Mutating an antibody against a response regulator transcription factor

The target was a response regulator transcription factor from the FCB group, possibly a single domain of it.

Target sequence: MERSTKITSTESGILQLLQKGFSNKKISKETGVTINTVKYHLKQIYKKLHAHNRVEAINKFKDINSKPHTQ

Starting antibody Fv, with the heavy and light chains each numbered sequentially: VH: QVQLTESGPGLVAPSQSLSITCTVSGFSLTSYEVHWVRQPPGKGLEWLVVIFEDGSTAYNSALKSRLSISKDNSKSQVFLKMNSLQTDDTAMYYCARNNYFDYWGQGTTLTVSS VL: DIELTQSPATLSVTPGDSVSLSCRASQSVDDELHWYQQKSHESPRLLIKYATTRMSGIPSRFSGSGSGTDFTLSINSVETEDFGMYFCQQSDDMPFTFGGGTKLEIK

Here is the predicted structure of the unmutated complex.
């Protein structure tokens, strides 16, 4: 892993809102960042999750969080 | 009223570093991203870098190794640094607001000449 | 990088003529395409954002159309103040890129 593939805390917050079906505009209102900043973070998220759209990104994020059991 | 104003050194020698400042008024750097764009004499526009209101940055990959951007929200200032200047870095340097650049500064000329 | 190709490079017209300026993207940019006017020794001026939305203060003779890869800026009845350079810019993916421009000049 020569480049970061980890979802940052900012990106995780955006993904949680994306899971609720929020539009970019609603994500912008909830996070207090602009729509342009939301768009930028989503593109970074898609790159890190190897996702091509929001549905694929949501599904891959659910898989990561599914049984995230650490002791 | 929204205003952006660039200030820089004007003339520099090759291999030196550029530092230019964009001073903004009429809006907060916590509410809008600011971009740097350059235009060589008689040529088109080239996007360089953005700093978002949350402090995140993105760079034109062709120039990333030589560029850095930062800001001071309390002073309403955005800072661009470019290292290892060459003659083809000669251009007008603009700062602009938003992703569709609704406001531009007047620009500051950089000439790189030995 | 997304390449924007503007055509023609130069339009020579008489005031009162109507013109269309083309911008073609190398891949879809959806509606993330913006148009600027630049006069000699001035900063660019935003005319149209998001392909079709005219900015406040821009005369109604300017209009934008298109989506995806093919975009058009139309000027109905060119006025003498309209001569200058016109650029398109995409904000769909970074690096943001500009077209090479169309020069609108008096015939």

All structures and outcomes described here are computed predictions, plausible but untested by experiment.

Round 1 changed heavy alanine 58 to valine. Taken alone, this variant was predicted to bind far less tightly than the starting design. Ala58, in CDR-H2, had rested against the target's Tyr40, and with valine the antibody could not be placed reliably on the target. The likely explanation was that a methyl group fitted beside the tyrosine ring, while a branched side chain needed more room than was available.

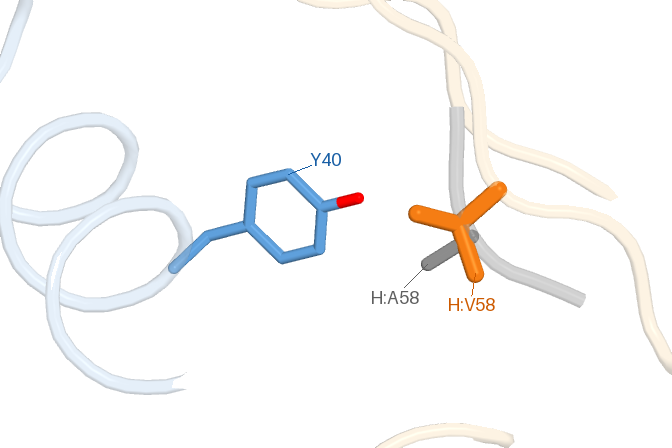
Heavy alanine 58 to valine beside target Tyr40, with the old side chain in gray, the new one in orange and the target in blue. Here and below, any dashes link polar atoms that lie close in one sampled model; the description keeps to bonds found in a majority of the models.

Round 2 changed light aspartate 93 to asparagine. The takeaway was that predicted binding deteriorated. Both side chains only grazed the target's Lys43 from CDR-L3, and elsewhere heavy Asn98 lost its hydrogen bond to target Asn36. Asparagine keeps the shape of aspartate but drops its charge, so the mutation may have removed an attraction to the lysine that did not require close contact.

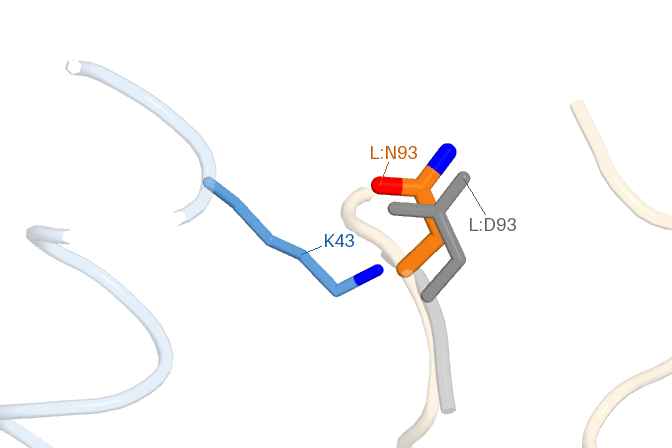
Light aspartate 93 to asparagine, shown with target Lys43.

Round 3 changed heavy asparagine 99 to serine. Against the best design so far, still the starting one, the variant was modelled as the weaker binder. Asn99, in CDR-H3, had both hydrogen bonded to the target's Asn36 and pressed against it. Serine kept the hydrogen bond but lost the close fit, suggesting that this position had to fill space as well as offer a polar group.

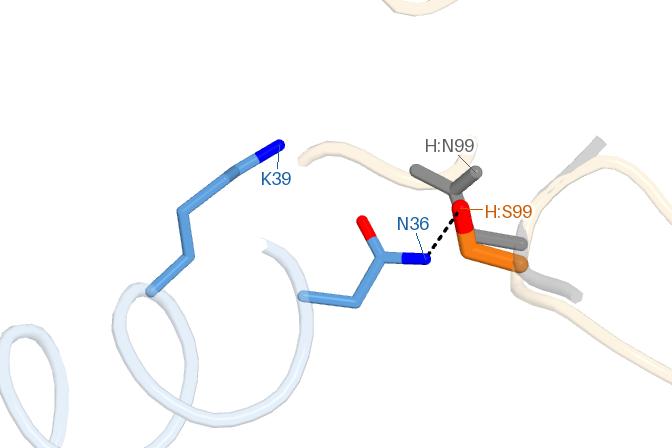
Heavy asparagine 99 to serine, shown with target Asn36 and Lys39.

Round 4 changed heavy threonine 57 to valine and light aspartate 93 to threonine. The pair seemed to leave predicted affinity lower. Heavy position 57, in CDR-H2, kept its hydrogen bond to target Tyr40, which ran through the backbone and so needed no threonine hydroxyl. Light Thr93 gave up the faint contact with target Lys43. Neither mutation could be blamed alone, although the result agreed with round 2 in suggesting that the acid at light 93 was useful.

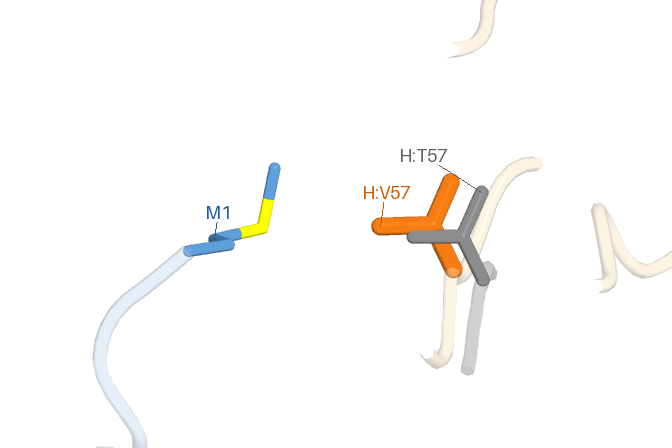
Heavy threonine 57 to valine, shown with target Met1.

Round 5 changed heavy aspartate 54 to asparagine and heavy serine 56 to arginine, both in CDR-H2. With these mutations, the modelled complex stayed about as strong as before, and the starting design was kept. Position 54 lost its hydrogen bond to target His41 and only brushed target Val33 and Thr37. Arg56 lay against His41, where serine had scarcely reached that residue or Tyr40. Heavy Glu53 also lost its packing with target Thr37, and heavy Thr57 its backbone bond to Tyr40. The new contact may have offset these losses.

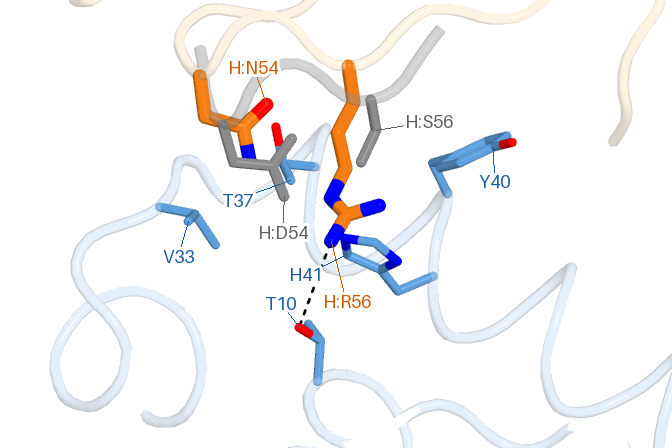
Heavy aspartate 54 to asparagine and serine 56 to arginine, shown with target residues including Val33, Thr37, Tyr40 and His41.

Round 6 changed heavy phenylalanine 52 to serine and heavy glutamate 53 to histidine. Through these mutations, predicted affinity fell sharply. The variant had no dependable binding position. In CDR-H2, Phe52 had lain against target Thr37 and Tyr40, while Glu53 had fitted against Val33, Thr34 and Thr37, hydrogen bonding to both threonines and to the Thr34 backbone. Removing a large nonpolar ring and a versatile hydrogen bond acceptor together probably undermined this patch, but their separate costs were unknown.

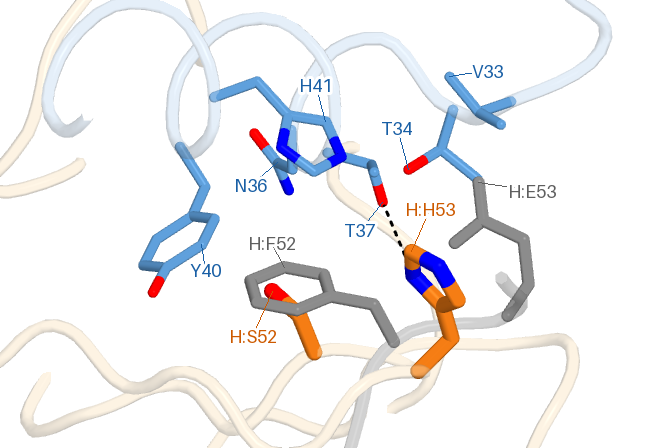
Heavy phenylalanine 52 to serine and glutamate 53 to histidine, shown with target residues including Val33, Thr34, Thr37 and Tyr40.

Round 7 changed heavy asparagine 98 to tyrosine. On its own, this variant was expected to bind less tightly than the best design so far. Tyr98, in CDR-H3, kept a hydrogen bond to target Asn36 and added packing there, and heavy Asp54 gained contact with target Val33. However, heavy Glu33 lost its hydrogen bond to Asn36, and heavy Thr57 lost its backbone bond to Tyr40. The local gain apparently did not repay the disturbance to other loops.

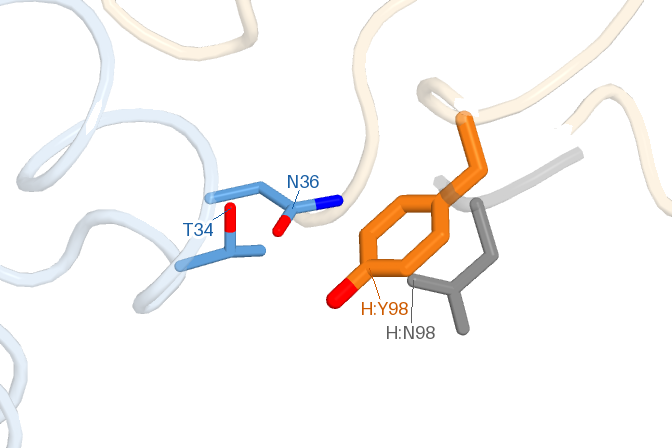
Heavy asparagine 98 to tyrosine, shown with target Thr34 and Asn36.

Round 8 changed heavy serine 31 to glutamine. Here the takeaway was that predicted binding improved, and the variant became the best design so far. This CDR-H1 position made only glancing contact with target Thr34, both before and after. Glutamine offers a longer polar side chain, but the contacts did not explain the gain. Gln31 was carried forward.

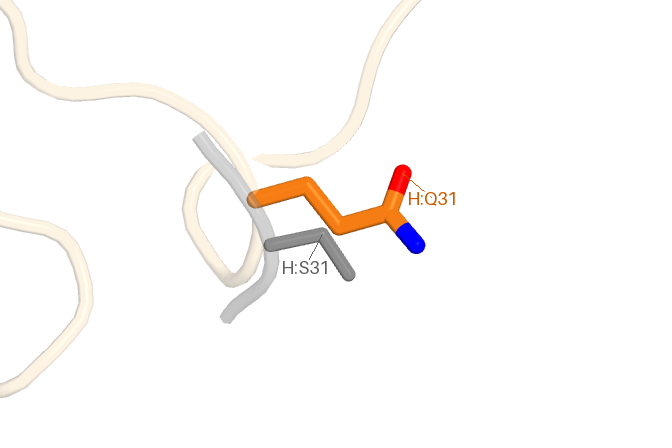
Heavy serine 31 to glutamine, with no target residue close enough to be drawn.

Round 9 changed heavy serine 56 to glutamate. Set against the best design so far, the variant was predicted to bind much more weakly. Glu56 settled against target His41, which serine had hardly touched. Heavy Asn99 regained a hydrogen bond to target Asn36 that was absent from the Gln31 design, and the backbone of light Asp92 bonded to target Lys43. These added contacts did not account for the outcome. One possibility was an unfavorable crowding of negative charge beside heavy Glu53 and Asp54.

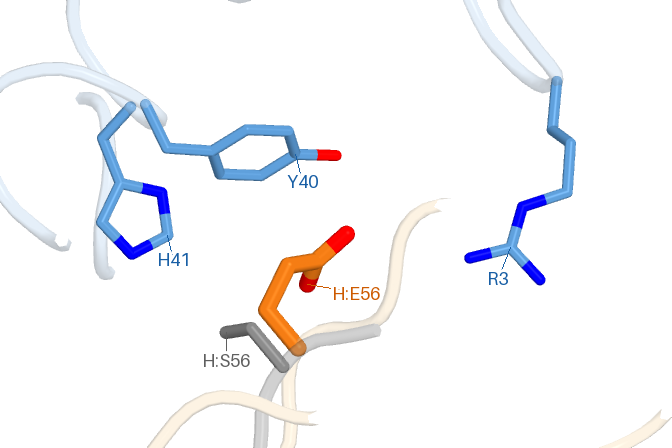
Heavy serine 56 to glutamate, shown with target Arg3, Tyr40 and His41.

Round 10 changed heavy asparagine 99 to glycine. This appeared to leave computed affinity far lower. Without a side chain, position 99 kept only a trace of its contact with target Asn36, and neighboring heavy Asn98 lost its hydrogen bond to the same residue. As with serine, a smaller residue seemed to leave Asn36 poorly supported, and glycine may also have loosened the loop.

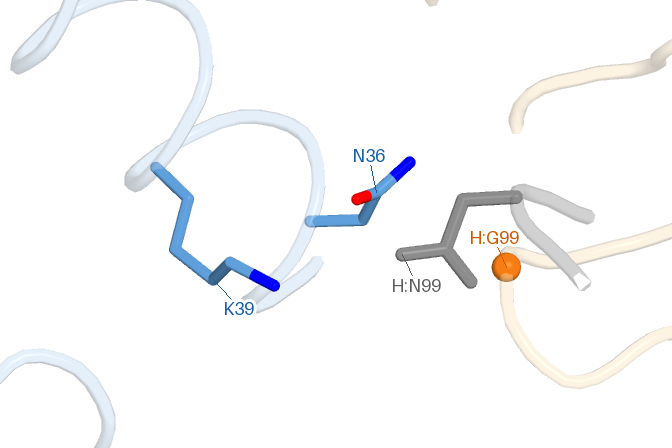
Heavy asparagine 99 to glycine, shown with target Asn36 and Lys39.

Round 11 changed heavy phenylalanine 52 to threonine. Owing to this mutation, the predicted complex weakened greatly. No trustworthy arrangement with the target remained. Unlike round 6, this round isolated position 52, showing that replacing the ring was damaging even with heavy Glu53 intact. A short polar side chain presumably could not cover target Thr37 and Tyr40 as phenylalanine had.

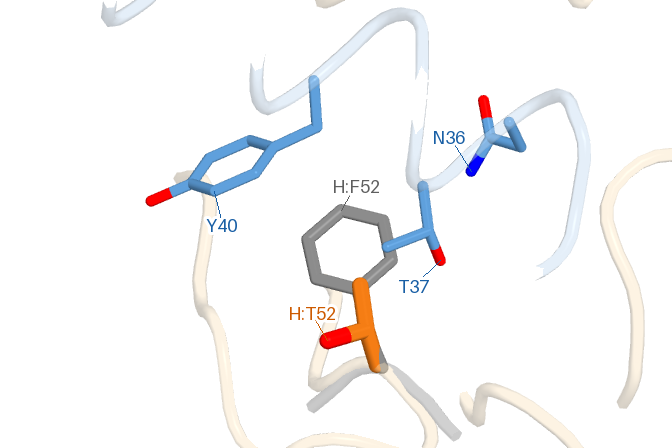
Heavy phenylalanine 52 to threonine, shown with target Asn36, Thr37 and Tyr40.

Round 12 changed heavy asparagine 99 to leucine and light glutamate 32 to serine. With the antibody modified in this way, its expected affinity dropped steeply. Its placement on the target became uncertain. Leucine is close to asparagine in size but cannot hydrogen bond to target Asn36 through its side chain. Serine lacks the charge and reach with which Glu32, in CDR-L1, had formed a salt bridge to target Lys39. Either mutation, or both, could have been responsible.

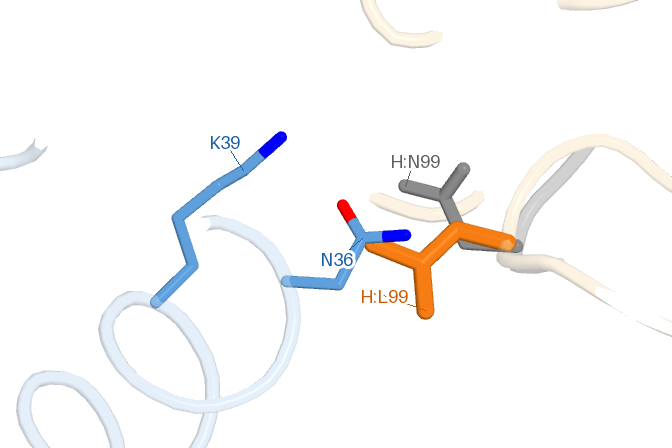
Heavy asparagine 99 to leucine, with the variant laid onto the earlier design's pose beside target Asn36 and Lys39.

Round 13 changed heavy aspartate 54 to tyrosine. Taken alone, the variant was predicted to bind far less tightly than the best design so far. Asp54 had hydrogen bonded to target His41, and with tyrosine no convincing complex emerged. Losing that bond was probably not the whole cause, since round 5 had tolerated its loss. More likely, the ring was too bulky for this spot.

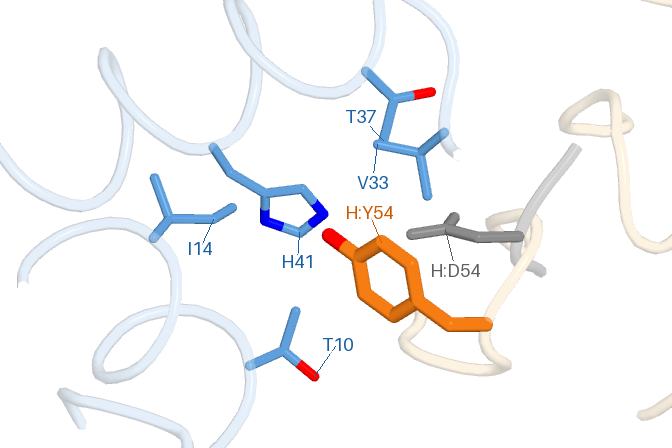
Heavy aspartate 54 to tyrosine, shown with target residues including Val33, Thr37 and His41.

Round 14 changed heavy serine 56 to glutamate and heavy asparagine 98 to tryptophan. The takeaway for this pair was that modelled binding improved, and both mutations joined Gln31 in the best design so far. Trp98 traded a hydrogen bond to target Asn36 for broad contact with Thr34, Ile35 and Asn36. Glu56 lay against target Tyr40 and His41, and heavy Asn99 recovered its bond to Asn36. Heavy Asp54 lost its bond to His41, and heavy Thr57 its backbone bond to Tyr40.

The comparison with round 9 was instructive, because the two variants differed only at heavy 98. With Glu56 present, tryptophan turned a large predicted loss into a gain, perhaps because its wide ring system covered target surface that tyrosine had not in round 7. Trp98 was never tried without Glu56, so whether it needed that partner remained open.

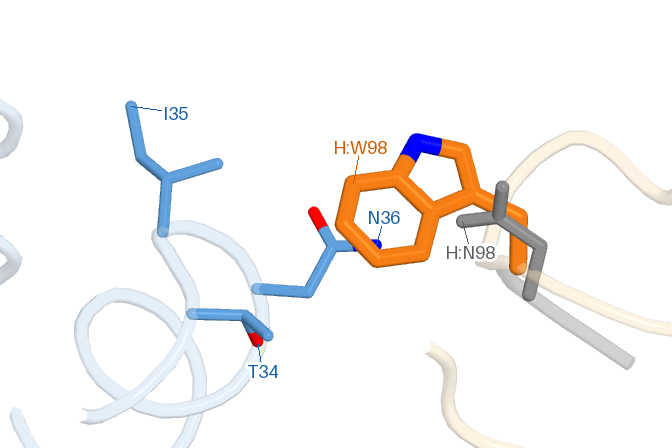
Heavy asparagine 98 to tryptophan, shown with target Thr34, Ile35 and Asn36.

Round 15 changed heavy phenylalanine 52 to methionine. Compared with the best design so far, this variant was computed to be a much weaker binder. Again the antibody found no reliable seat on the target. Methionine is sizeable and nonpolar, so hydrophobicity alone did not seem sufficient. Together with the serine and threonine variants, it suggested that target Thr37 and Tyr40 were best met by a flat, rigid ring.

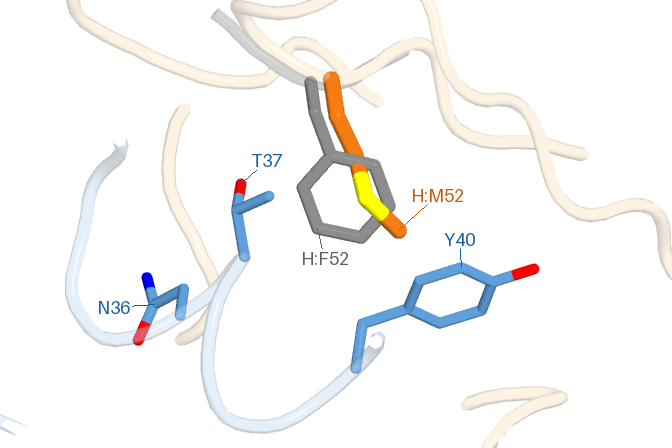
Heavy phenylalanine 52 to methionine, shown with target Asn36, Thr37 and Tyr40.

Round 16 changed heavy glutamate 53 to asparagine and light glutamate 32 to aspartate. Together they seemed to leave predicted affinity much lower. Asn53 kept most of the old contacts and added a hydrogen bond to the backbone of target Gly32, but lost the bond to the Thr34 side chain. Light Asp32 fell almost out of reach of target Lys39, breaking the salt bridge, and heavy Glu56 lost contact with target Tyr40. Both new side chains were shorter, so reach may have mattered, though the two effects could not be separated.

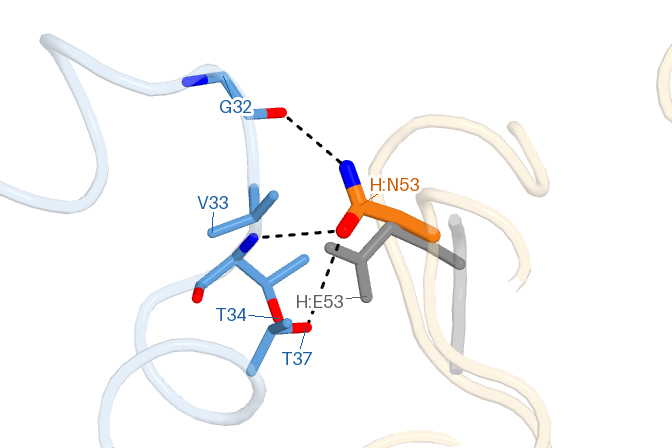
Heavy glutamate 53 to asparagine, shown with target Gly32, Val33, Thr34 and Thr37.

Round 17 changed heavy aspartate 54 to asparagine. Owing to this mutation, the modelled complex strengthened, and Asn54 was kept. Position 54 only skimmed target Val33 and Thr37, before and after. The visible change was at heavy Glu56, which exchanged its packing against target Tyr40 and His41 for a hydrogen bond to His41. Asp54 had already lost its own bond to that histidine, so removing its charge probably cost little and may have eased repulsion with Glu56. In round 5, alongside Arg56, the same mutation had brought no net gain.

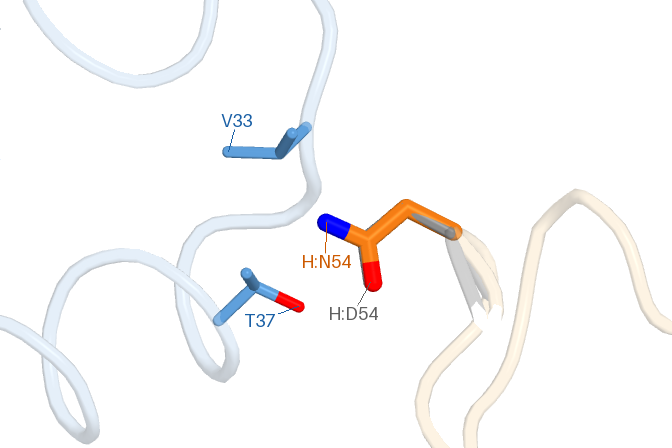
Heavy aspartate 54 to asparagine, shown with target Val33 and Thr37.

The round 17 variant was the best design overall, predicted to bind far better than the starting antibody and with a confidently modelled interface. It carried heavy Gln31, Asn54, Glu56 and Trp98, with the light chain unchanged.

Final sequence: VH: QVQLTESGPGLVAPSQSLSITCTVSGFSLTQYEVHWVRQPPGKGLEWLVVIFENGETAYNSALKSRLSISKDNSKSQVFLKMNSLQTDDTAMYYCARWNYFDYWGQGTTLTVSS VL: DIELTQSPATLSVTPGDSVSLSCRASQSVDDELHWYQQKSHESPRLLIKYATTRMSGIPSRFSGSGSGTDFTLSINSVETEDFGMYFCQQSDDMPFTFGGGTKLEIK

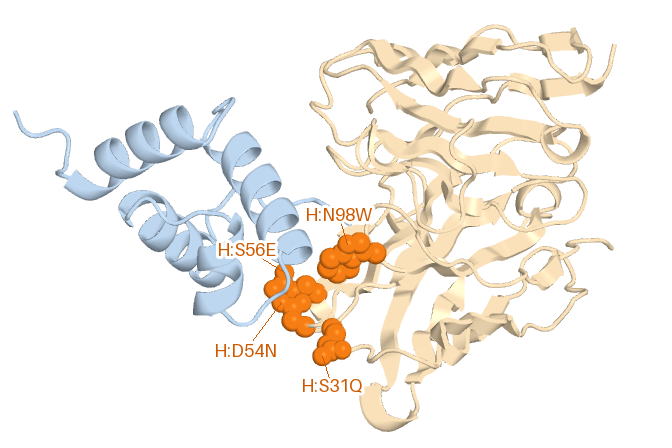
The whole final complex, with the target in pale blue, the antibody in pale orange and the side chains that differ from the start as orange spheres.

The predictions favored a binder that gripped the target's loop at Val33 and Thr34 and the helical stretch from Ile35 to Lys47. Around target Thr37 and Tyr40, they favored phenylalanine at heavy 52 and a small alanine at heavy 58, with light Met94 also resting on the tyrosine. Heavy Glu53 supplied hydrogen bonds to target Thr34 and Thr37. Target Asn36 was best served by polar side chains that both bonded and fitted closely, heavy Glu33 and Asn99, with heavy Trp98 covering it and Thr34. Target His41 was met by heavy Glu56, which was favored only alongside Trp98 and did best with neutral asparagine at heavy 54. Glutamine was preferred at heavy 31, for unclear reasons.

On the light chain, the predictions favored acids facing the target's lysines. In the final model, Glu32 formed a salt bridge to Lys39, supported by a hydrogen bond from Tyr50, while Asp92 paired with Lys43 and Asp93 with Lys47. The changes to avoid were removing the ring at heavy 52, adding bulk at heavy 54 or 58, shrinking heavy 99, placing tyrosine at heavy 98 and neutralizing light 93. Replacing heavy Glu53 or light Glu32 also looked risky, although each was changed only in combination with another mutation.